# Nanobody swaps against a pyridoxamine 5'-phosphate oxidase domain protein

The target is a bacterial pyridoxamine 5'-phosphate oxidase N-terminal domain-containing protein.

Target sequence: MATLEMILNEAHTAVLATVDEKGRPHLRWMTPALIGGREGAVFAVTSPGFDKTRQLEKHPEVEWLFQTPLLDTVVMARGKINVLDNPSILAEVLESLGPYMHSFWRLQGEARDLVVLETIIEEAVCYWPLKGRKEVVSGW

Starting nanobody, numbered sequentially: EVQLVESGGGLVQTGDSLRLSCAASGSLSSNYTMAWFRQAPGKQRELVARVDADGSTKYADFAKVRFTISRDTAKQTVYLQMSSLRPEDTAVYYCAVRDYGRDYWGQGTQVTVSS

Folding the sequences together gives this model.
Amino acid sequence: MATLEMILNEAHTAVLATVDEKGRPHLRWMTPALIGGREGAVFAVTSPGFDKTRQLEKHPEVEWLFQTPLLDTVVMARGKINVLDNPSILAEVLESLGPYMHSFWRLQGEARDLVVLETIIEEAVCYWPLKGRKEVVSGW
Amino acid sequence: EVQLVESGGGLVQTGDSLRLSCAASGSLSSNYTMAWFRQAPGKQRELVARVDADGSTKYADFAKVRFTISRDTAKQTVYLQMSSLRPEDTAVYYCAVRDYGRDYWGQGTQVTVSS
Repeated sequence: MATLEMILNEAHTAVLATVDEKGRPHLRWMTPALIGGREGAVFAVTSPGFDKTRQLEKHPEVEWLFQTPLLDTVVMARGKINVLDNPSILAEVLESLGPYMHSFWRLQGEARDLVVLETIIEEAVCYWPLKGRKEVVSGW
Repeated sequence: EVQLVESGGGLVQTGDSLRLSCAASGSLSSNYTMAWFRQAPGKQRELVARVDADGSTKYADFAKVRFTISRDTAKQTVYLQMSSLRPEDTAVYYCAVRDYGRDYWGQGTQVTVSS
């Protein structure tokens, strides 16, 4: 988890891969958050497209790609995503975003109808491409 | 604060069965996962089995045939039924809960299987 914190402090964005009903992959940029004491999950906040939320509920297997801008550290984290309607967790996630909140609001508009995406991490791989080093982290 | 209390460990002989129990006290959400891990001397802690809130289970390969995980949601309790125990099952067994990415761990219970 210290590696994820380092990457997010430097880049603050990551790519989320999901699978639709036909088994086709989809990618998008996200602003993920790490919450102290909840290191078993990656959180994000998004405006729900109704179809997007339903697809995640049916196909919750996802993968995150985190990287530093120069690709000297990369993390791939795989797990299952939950769409949460929980005001307390939403408040924690928004607080964790901190200085990046202004950029988030410009992209998402008003705060109404926000949902939390919680990815429970099952497996992660840390990769240092310039060193050819790779570390697999087993989880739950 | 959530606390986990394990019970049911002990010294048994090869071929015996044991049932481990773990009760969680305190407030948990409606969507948490309960699991058993084990750690043998000189080895890394490893998943034995987990059970999700919807009842779905996952087992490590060594546990698929001989061990059964179950939960009682009303009591916030998870069980591990271990059958046909072998000396290589000797380890400290840990109860674990994950709730909104927050992990809670028990103190562990020793299981020793004599040959």

Nothing here is measured in a lab: both the structures and the effects of swaps are computed predictions.

## Trial 1

Problem: How does A35I+D103Y, in CDR1 and CDR3, compare with the starting design?

Solution: Predicted binding is reduced. Binder Ala35 and Asp103 both rest against the target's Trp140, and the variant has no reliable pose. Larger side chains may crowd that tryptophan, though neither swap is isolated.

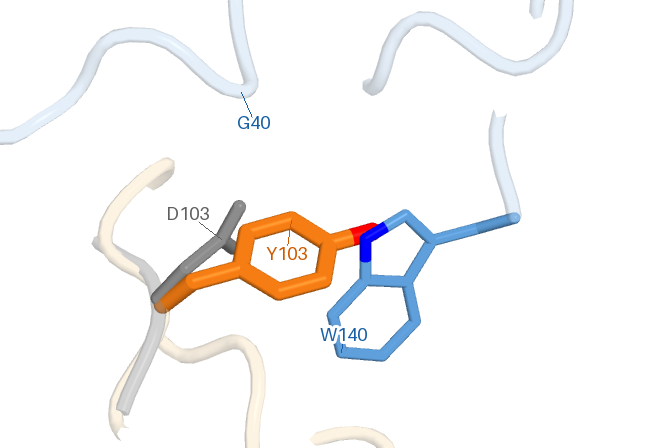
D103Y on the earlier pose near target Gly40 and Trp140, with the old side chain gray, the new one orange and target residues blue. Here and below, any dashes link polar atoms that lie close in one sampled model; the text counts only contacts that most of the models share.

## Trial 2

Problem: What does R102A do in CDR3?

Solution: The swap is computed to be unfavorable. Binder Arg102 lies against target Arg38 despite their like charges, and with alanine the model cannot place the binder confidently. The long side chain's contact probably outweighs the repulsion.

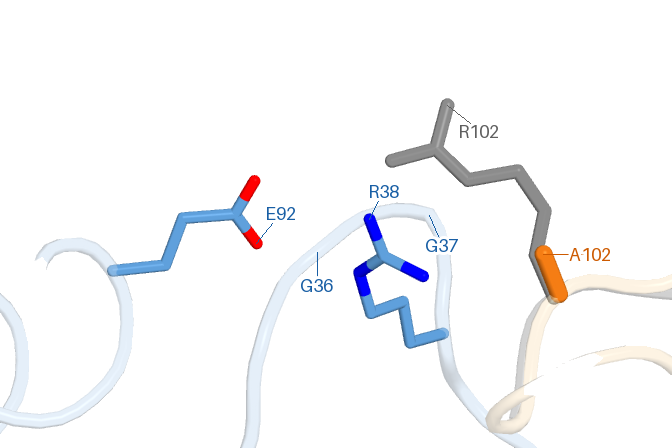
R102A beside target Gly37 and Arg38.

## Trial 3

Problem: What follows from T33P+G55L+K58R, across CDR1 and CDR2?

Solution: The modelled interface improves, making this the incumbent. Binder Pro33 keeps threonine's contact with target Trp140 and also reaches Ile120, plausibly suiting these hydrophobic neighbors. Leu55, like the glycine before it, makes no lasting contact. Arg58 gives up lysine's hydrogen bond to the Trp140 backbone and only grazes the target.

Elsewhere, binder Asn31 meets target Asn82, binder Arg50 settles against Trp140, and binder Asp52 forms a salt bridge with target Lys80. No single swap can take the credit.

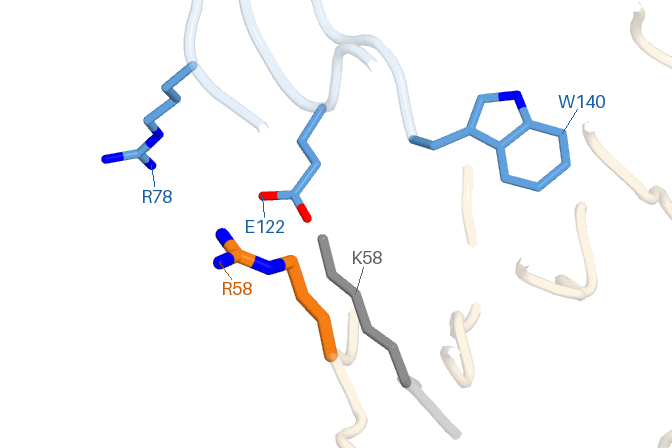
K58R near target Glu122 and Trp140.

## Trial 4

Problem: How does the incumbent respond to D54Y+A96N, in CDR2 and CDR3?

Solution: Predicted binding is sharply reduced, and no dependable pose emerges. Tyrosine cannot reproduce binder Asp54's salt bridge with target Lys80, while asparagine puts a polar group where binder Ala96 meets target Trp140. Either could be responsible.

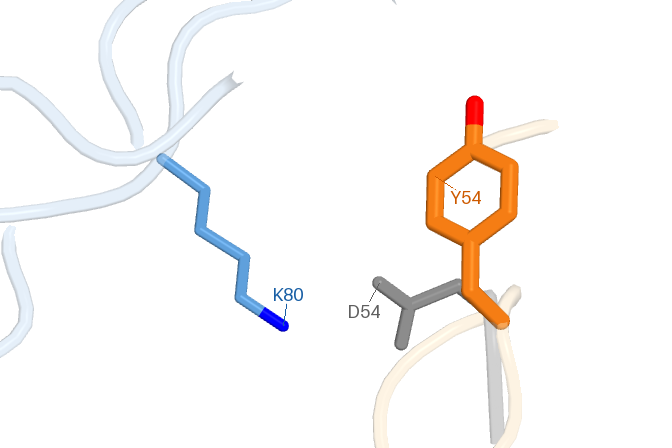
D54Y on the earlier pose, beside target Lys80.

## Trial 5

Problem: What is the effect of S30D+R102K, in CDR1 and CDR3?

Solution: The predicted effect is positive, and both swaps join the incumbent. Binder position 30 has no persistent target contact before or after. Lys102 lies against target Arg38 as arginine did, retaining the length that alanine lacked. These unchanged contacts do not explain the gain.

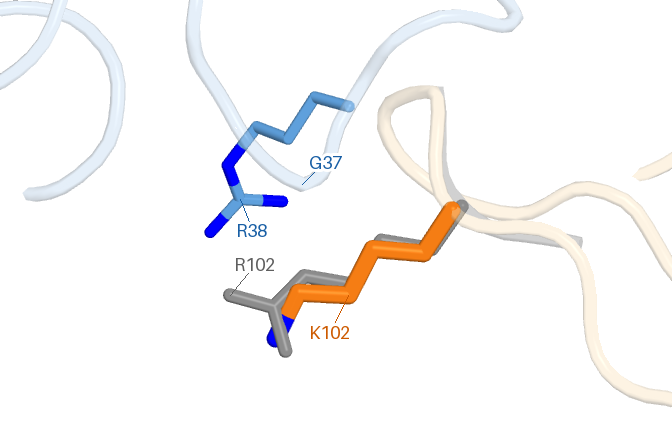
R102K beside target Gly37 and Arg38.

## Trial 6

Problem: How does R50K fare in CDR2?

Solution: The modelled interface deteriorates. Lysine keeps the salt bridge with target Glu122 and the contact with Trp140, but loses the hydrogen bond to Trp140's backbone. Binder Asp54 also loses its bridge to target Lys80, and binder Asp103 leaves Trp140, although binder Arg98 gains a bond to target Gly40's backbone. Arginine's longer, broader side chain may steady the surrounding interface.

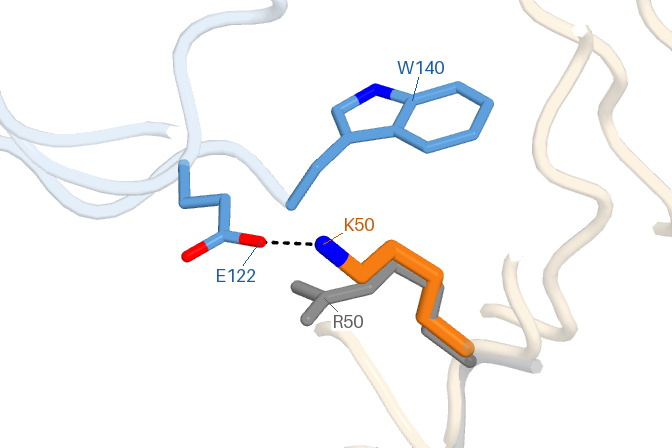
R50K with target Glu122 and Trp140.

## Trial 7

Problem: What happens with D52W in CDR2?

Solution: Predicted binding is improved, so Trp52 is carried forward. Binder Asp52 bridged to target Lys80 but sat near the like charge of Glu122. Tryptophan spreads across Lys80, Ile120 and Glu122 and hydrogen-bonds to Glu122. Covering this strand surface and removing the repulsion appear to be worth more than the salt bridge.

Binder Ser29 now engages target Asn82, and binder Asn31 shifts its packing from Asn82 to target Pro60. Binder Ser56 loses its hydrogen bond to Lys80.

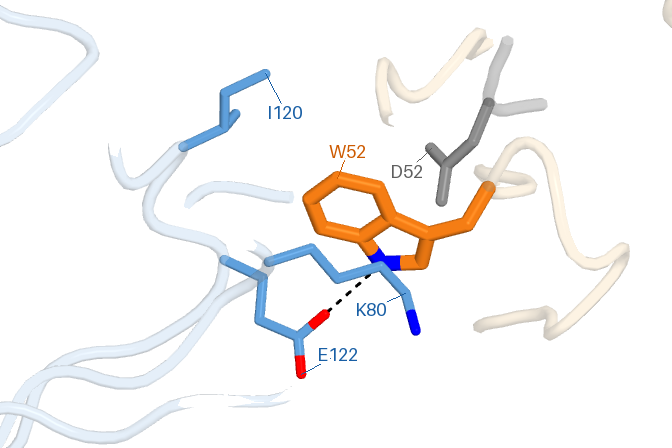
D52W with target Lys80, Ile120 and Glu122.

## Trial 8

Problem: How does S29N+S56T+Y100L, spanning all three CDRs, compare with the incumbent?

Solution: It is computed to be strongly unfavorable. Binder Asn29 loses serine's hydrogen bond and packing with target Asn82, while Thr56, like serine, only brushes target Lys80. Leu100 retains its backbone bonds and touches target Ile89, but misses Leu84. Binder Asn31 also releases target Pro60 and Ile81. The loosened CDR1 may matter, but the swaps cannot be separated.

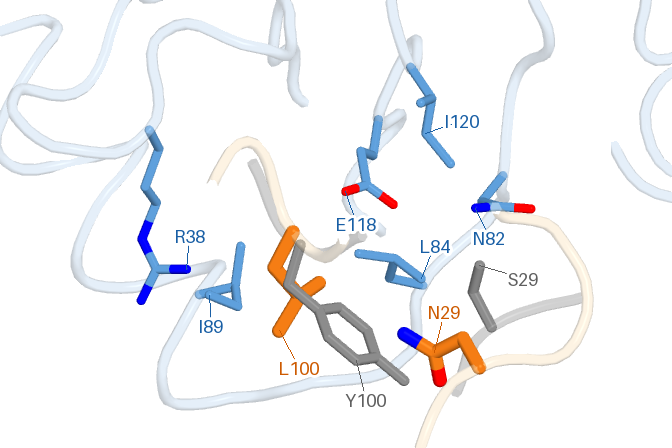
Y100L and S29N with target Asn82, Leu84 and Ile89.

## Trial 9

Problem: What does S29G+Y100Q do in CDR1 and CDR3?

Solution: The predicted effect is negative. Without serine's hydroxyl, binder Gly29 no longer holds target Asn82. Gln100 keeps the backbone bonds to target Arg38 and Glu118 and the contact with Ile89, but not Leu84. Binder Arg98 loses its bond to target Ile121's backbone. Losing Asn82 is again a possible, unisolated cause.

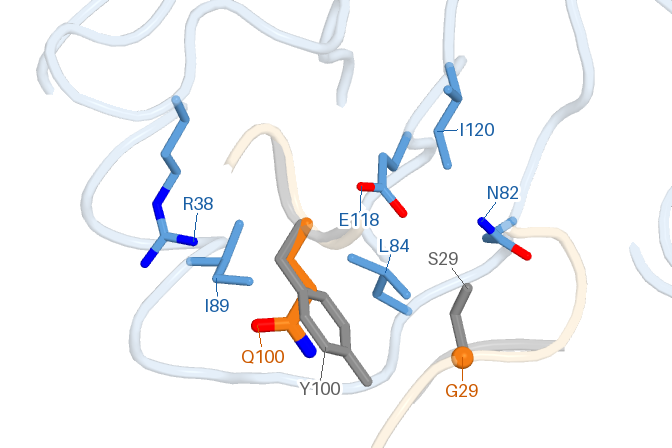
Y100Q and S29G with target Asn82, Leu84 and Ile89.

## Trial 10

Problem: What results from S29K+R50H+G101L, one swap in each CDR?

Solution: The modelled interface deteriorates greatly, leaving no trustworthy pose. In the incumbent, binder Ser29 bonds to target Asn82, binder Arg50 pairs with target Glu122, and binder Gly101 makes backbone bonds with target Glu39, Gly40 and Glu118. Histidine is shorter than arginine and mostly neutral, and leucine may not fit where glycine approaches so closely. Any of the swaps could contribute.

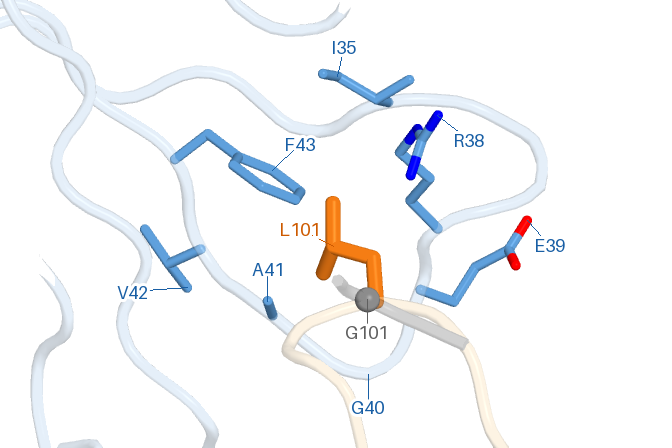
G101L on the earlier pose, near target Glu39 and Gly40.

## Trial 11

Problem: How does S56A fare in CDR2?

Solution: Predicted binding is greatly reduced. Serine and alanine alike only skim target Lys80, so local contacts do not explain the drop. Farther away, binder Ser29 loses target Asn82 and binder Asn31 loses target Pro60, suggesting an indirect effect on how the nanobody sits.

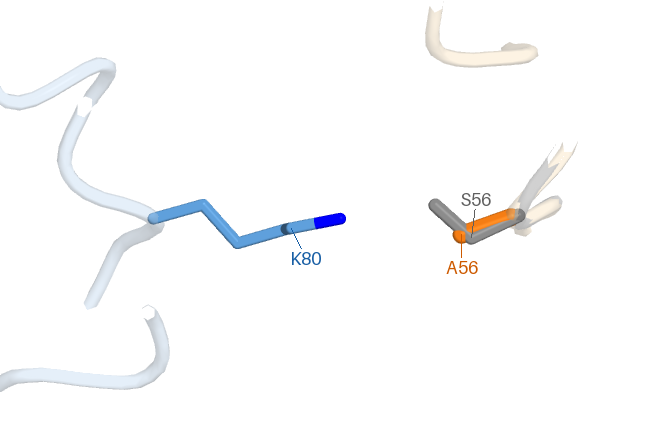
S56A near target Lys80, with the old binder laid onto the new pose.

## Trial 12

Problem: What is the effect of R98I in CDR3?

Solution: The swap is computed to be highly unfavorable, with no convincing placement of the binder. Binder Arg98 lies along target Gly40, Ile120 and Trp140 and hydrogen-bonds to Ile121's backbone. Short, branched isoleucine probably fails because it offers neither that reach nor a side-chain donor.

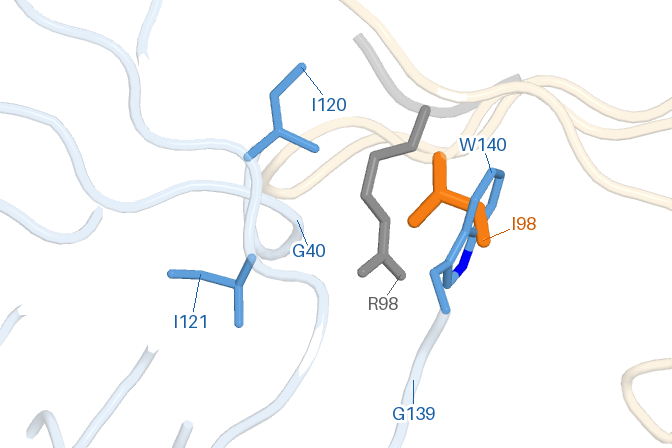
R98I on the earlier pose, near target Gly40, Ile120, Ile121 and Trp140.

## Trial 13

Problem: What follows from N31R+D99S, in CDR1 and CDR3?

Solution: Predicted binding is reduced. Binder Asn31 touches target Pro60 and hydrogen-bonds to Ile81 and Asn82, whereas arginine merely leans on Asn82. Ser99 removes a like charge near target Glu118, and binder Tyr32 gains contacts with Glu118 and Ile120. However, binder Ser29 loses Asn82 and binder Pro33 loses Ile120. The disrupted CDR1 network may outweigh any electrostatic relief.

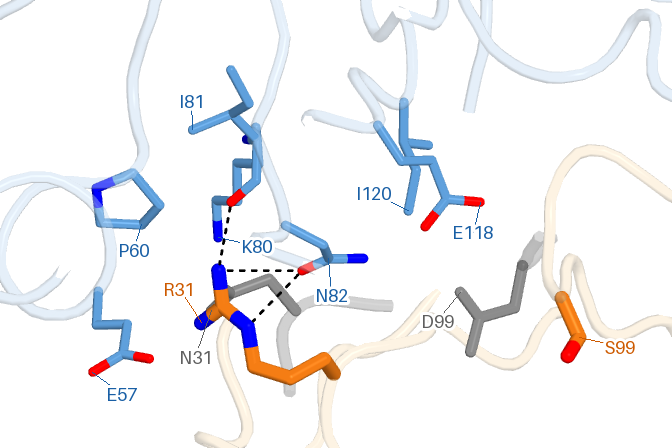
N31R and D99S with target Pro60, Ile81, Asn82 and Glu118.

## Trial 14

Problem: How does R50K fare now that the incumbent carries Trp52?

Solution: The predicted effect is strongly negative. This time lysine preserves arginine's contacts with target Glu122 and Trp140, including the backbone bond, so that bond cannot explain both results. Binder Ser56 gains a bond to target Lys80, but binder Ser29, Asn31 and Arg98 lose contacts with target Asn82, Pro60 and Ile121, respectively. Arginine again seems to support the wider arrangement.

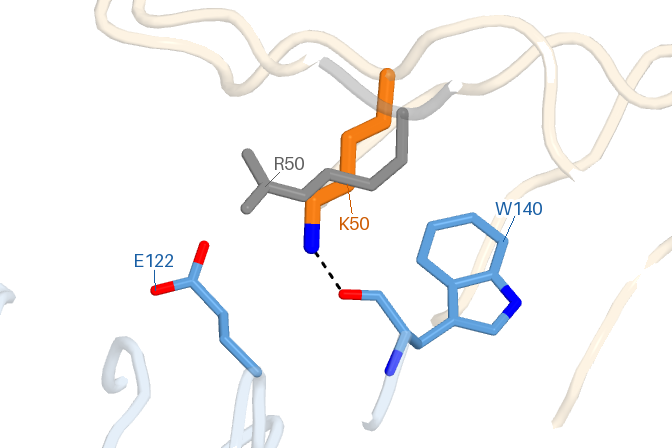
R50K beside target Glu122 and Trp140.

## Trial 15

Problem: What happens when P33T+W52D+R58K restores starting residues in CDR1 and CDR2?

Solution: The modelled interface deteriorates markedly. Binder Thr33 keeps target Trp140 but loses Ile120, and Asp52 makes none of tryptophan's contacts. Binder Arg58, which in the incumbent bonds to target Ser138 and rests on Trp140, gives way to a lysine bonded to Trp140's backbone. CDR1 also loses contacts with target Asn82 and Pro60. The result fits Trp52's earlier benefit without isolating it.

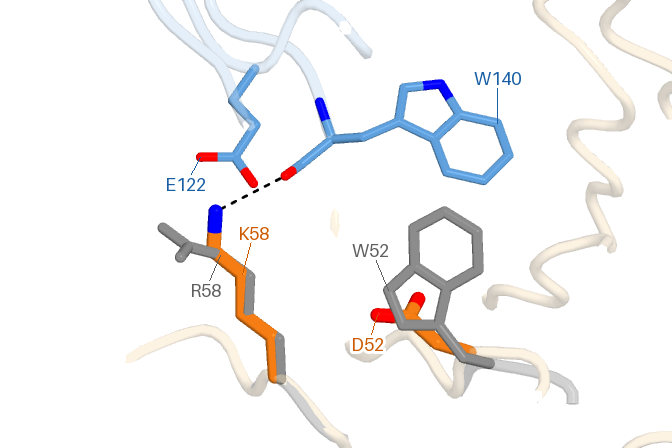
R58K and W52D near target Glu122 and Trp140, with the old binder laid onto the new pose.

## Trial 16

Problem: What does Y100H do in CDR3?

Solution: Predicted binding is essentially unchanged, and the incumbent keeps tyrosine. Histidine preserves the backbone bonds to target Arg38 and Glu118 but drops the packing against Leu84 and Ile89. That packing therefore looks dispensable, which points suspicion toward the accompanying swaps in trials 8 and 9.

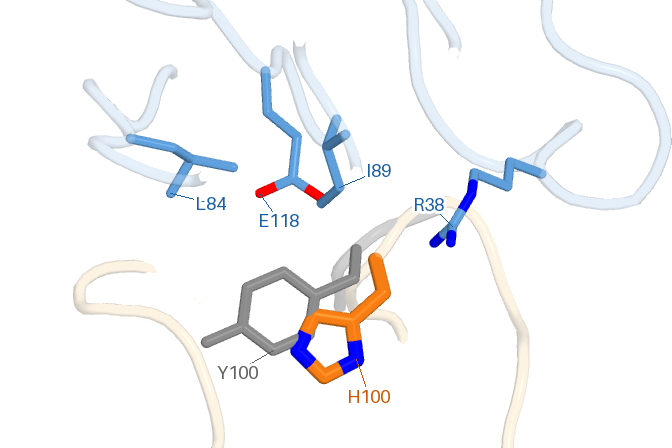
Y100H with target Arg38, Leu84, Ile89 and Glu118.

## Trial 17

Problem: How does A96S fare at the base of CDR3?

Solution: It is computed to be very unfavorable, and the binder's pose becomes uncertain. Binder Ala96 presents a methyl group to target Trp140. A hydroxyl may be costly to bury against that ring, consistent with the earlier Asn96 variant.

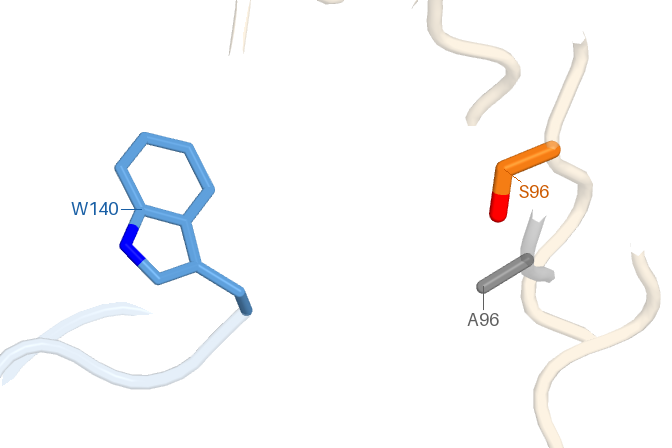
A96S beside target Trp140.

## The best design and what the target wants

The best design comes from trial 7 and carries S30D+T33P+D52W+G55L+K58R+R102K. Its predicted binding is much improved over the start, with moderate confidence in the modelled interface.

Final sequence: EVQLVESGGGLVQTGDSLRLSCAASGSLSDNYPMAWFRQAPGKQRELVARVWADLSTRYADFAKVRFTISRDTAKQTVYLQMSSLRPEDTAVYYCAVRDYGKDYWGQGTQVTVSS

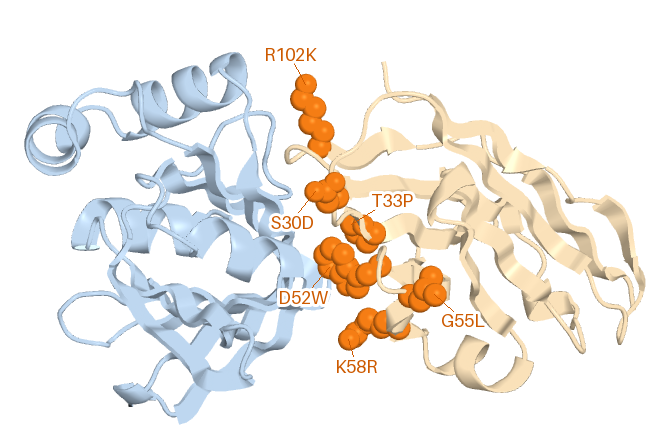
The final complex, with the target pale blue, the binder pale orange and side chains that differ from the start as orange spheres.

The predictions favor enclosing target Trp140 with binder Pro33, Ala35, framework Phe37 and Leu47, and Ala96, alongside the arginines at 50, 58 and 98. They also favor a large aromatic at binder position 52, covering target Lys80, Ile120 and Glu122. Position 50 prefers arginine for pairing with Glu122, and position 98 appears to need arginine's reach to target Ile121's backbone.

At the edges, the predictions favor small polar Ser29 and Asn31 facing target Asn82, Asp54 facing Lys80, and Gly101 against the target's Glu39–Gly40 loop, though these positions change only in combinations. Binder position 102 suits a long side chain beside target Arg38, while position 100 tolerates histidine. The models argue against polar groups at binder position 96, shortening 98 or 102, lysine at 50, and removing the hydroxyl of Ser56 despite its slight contact.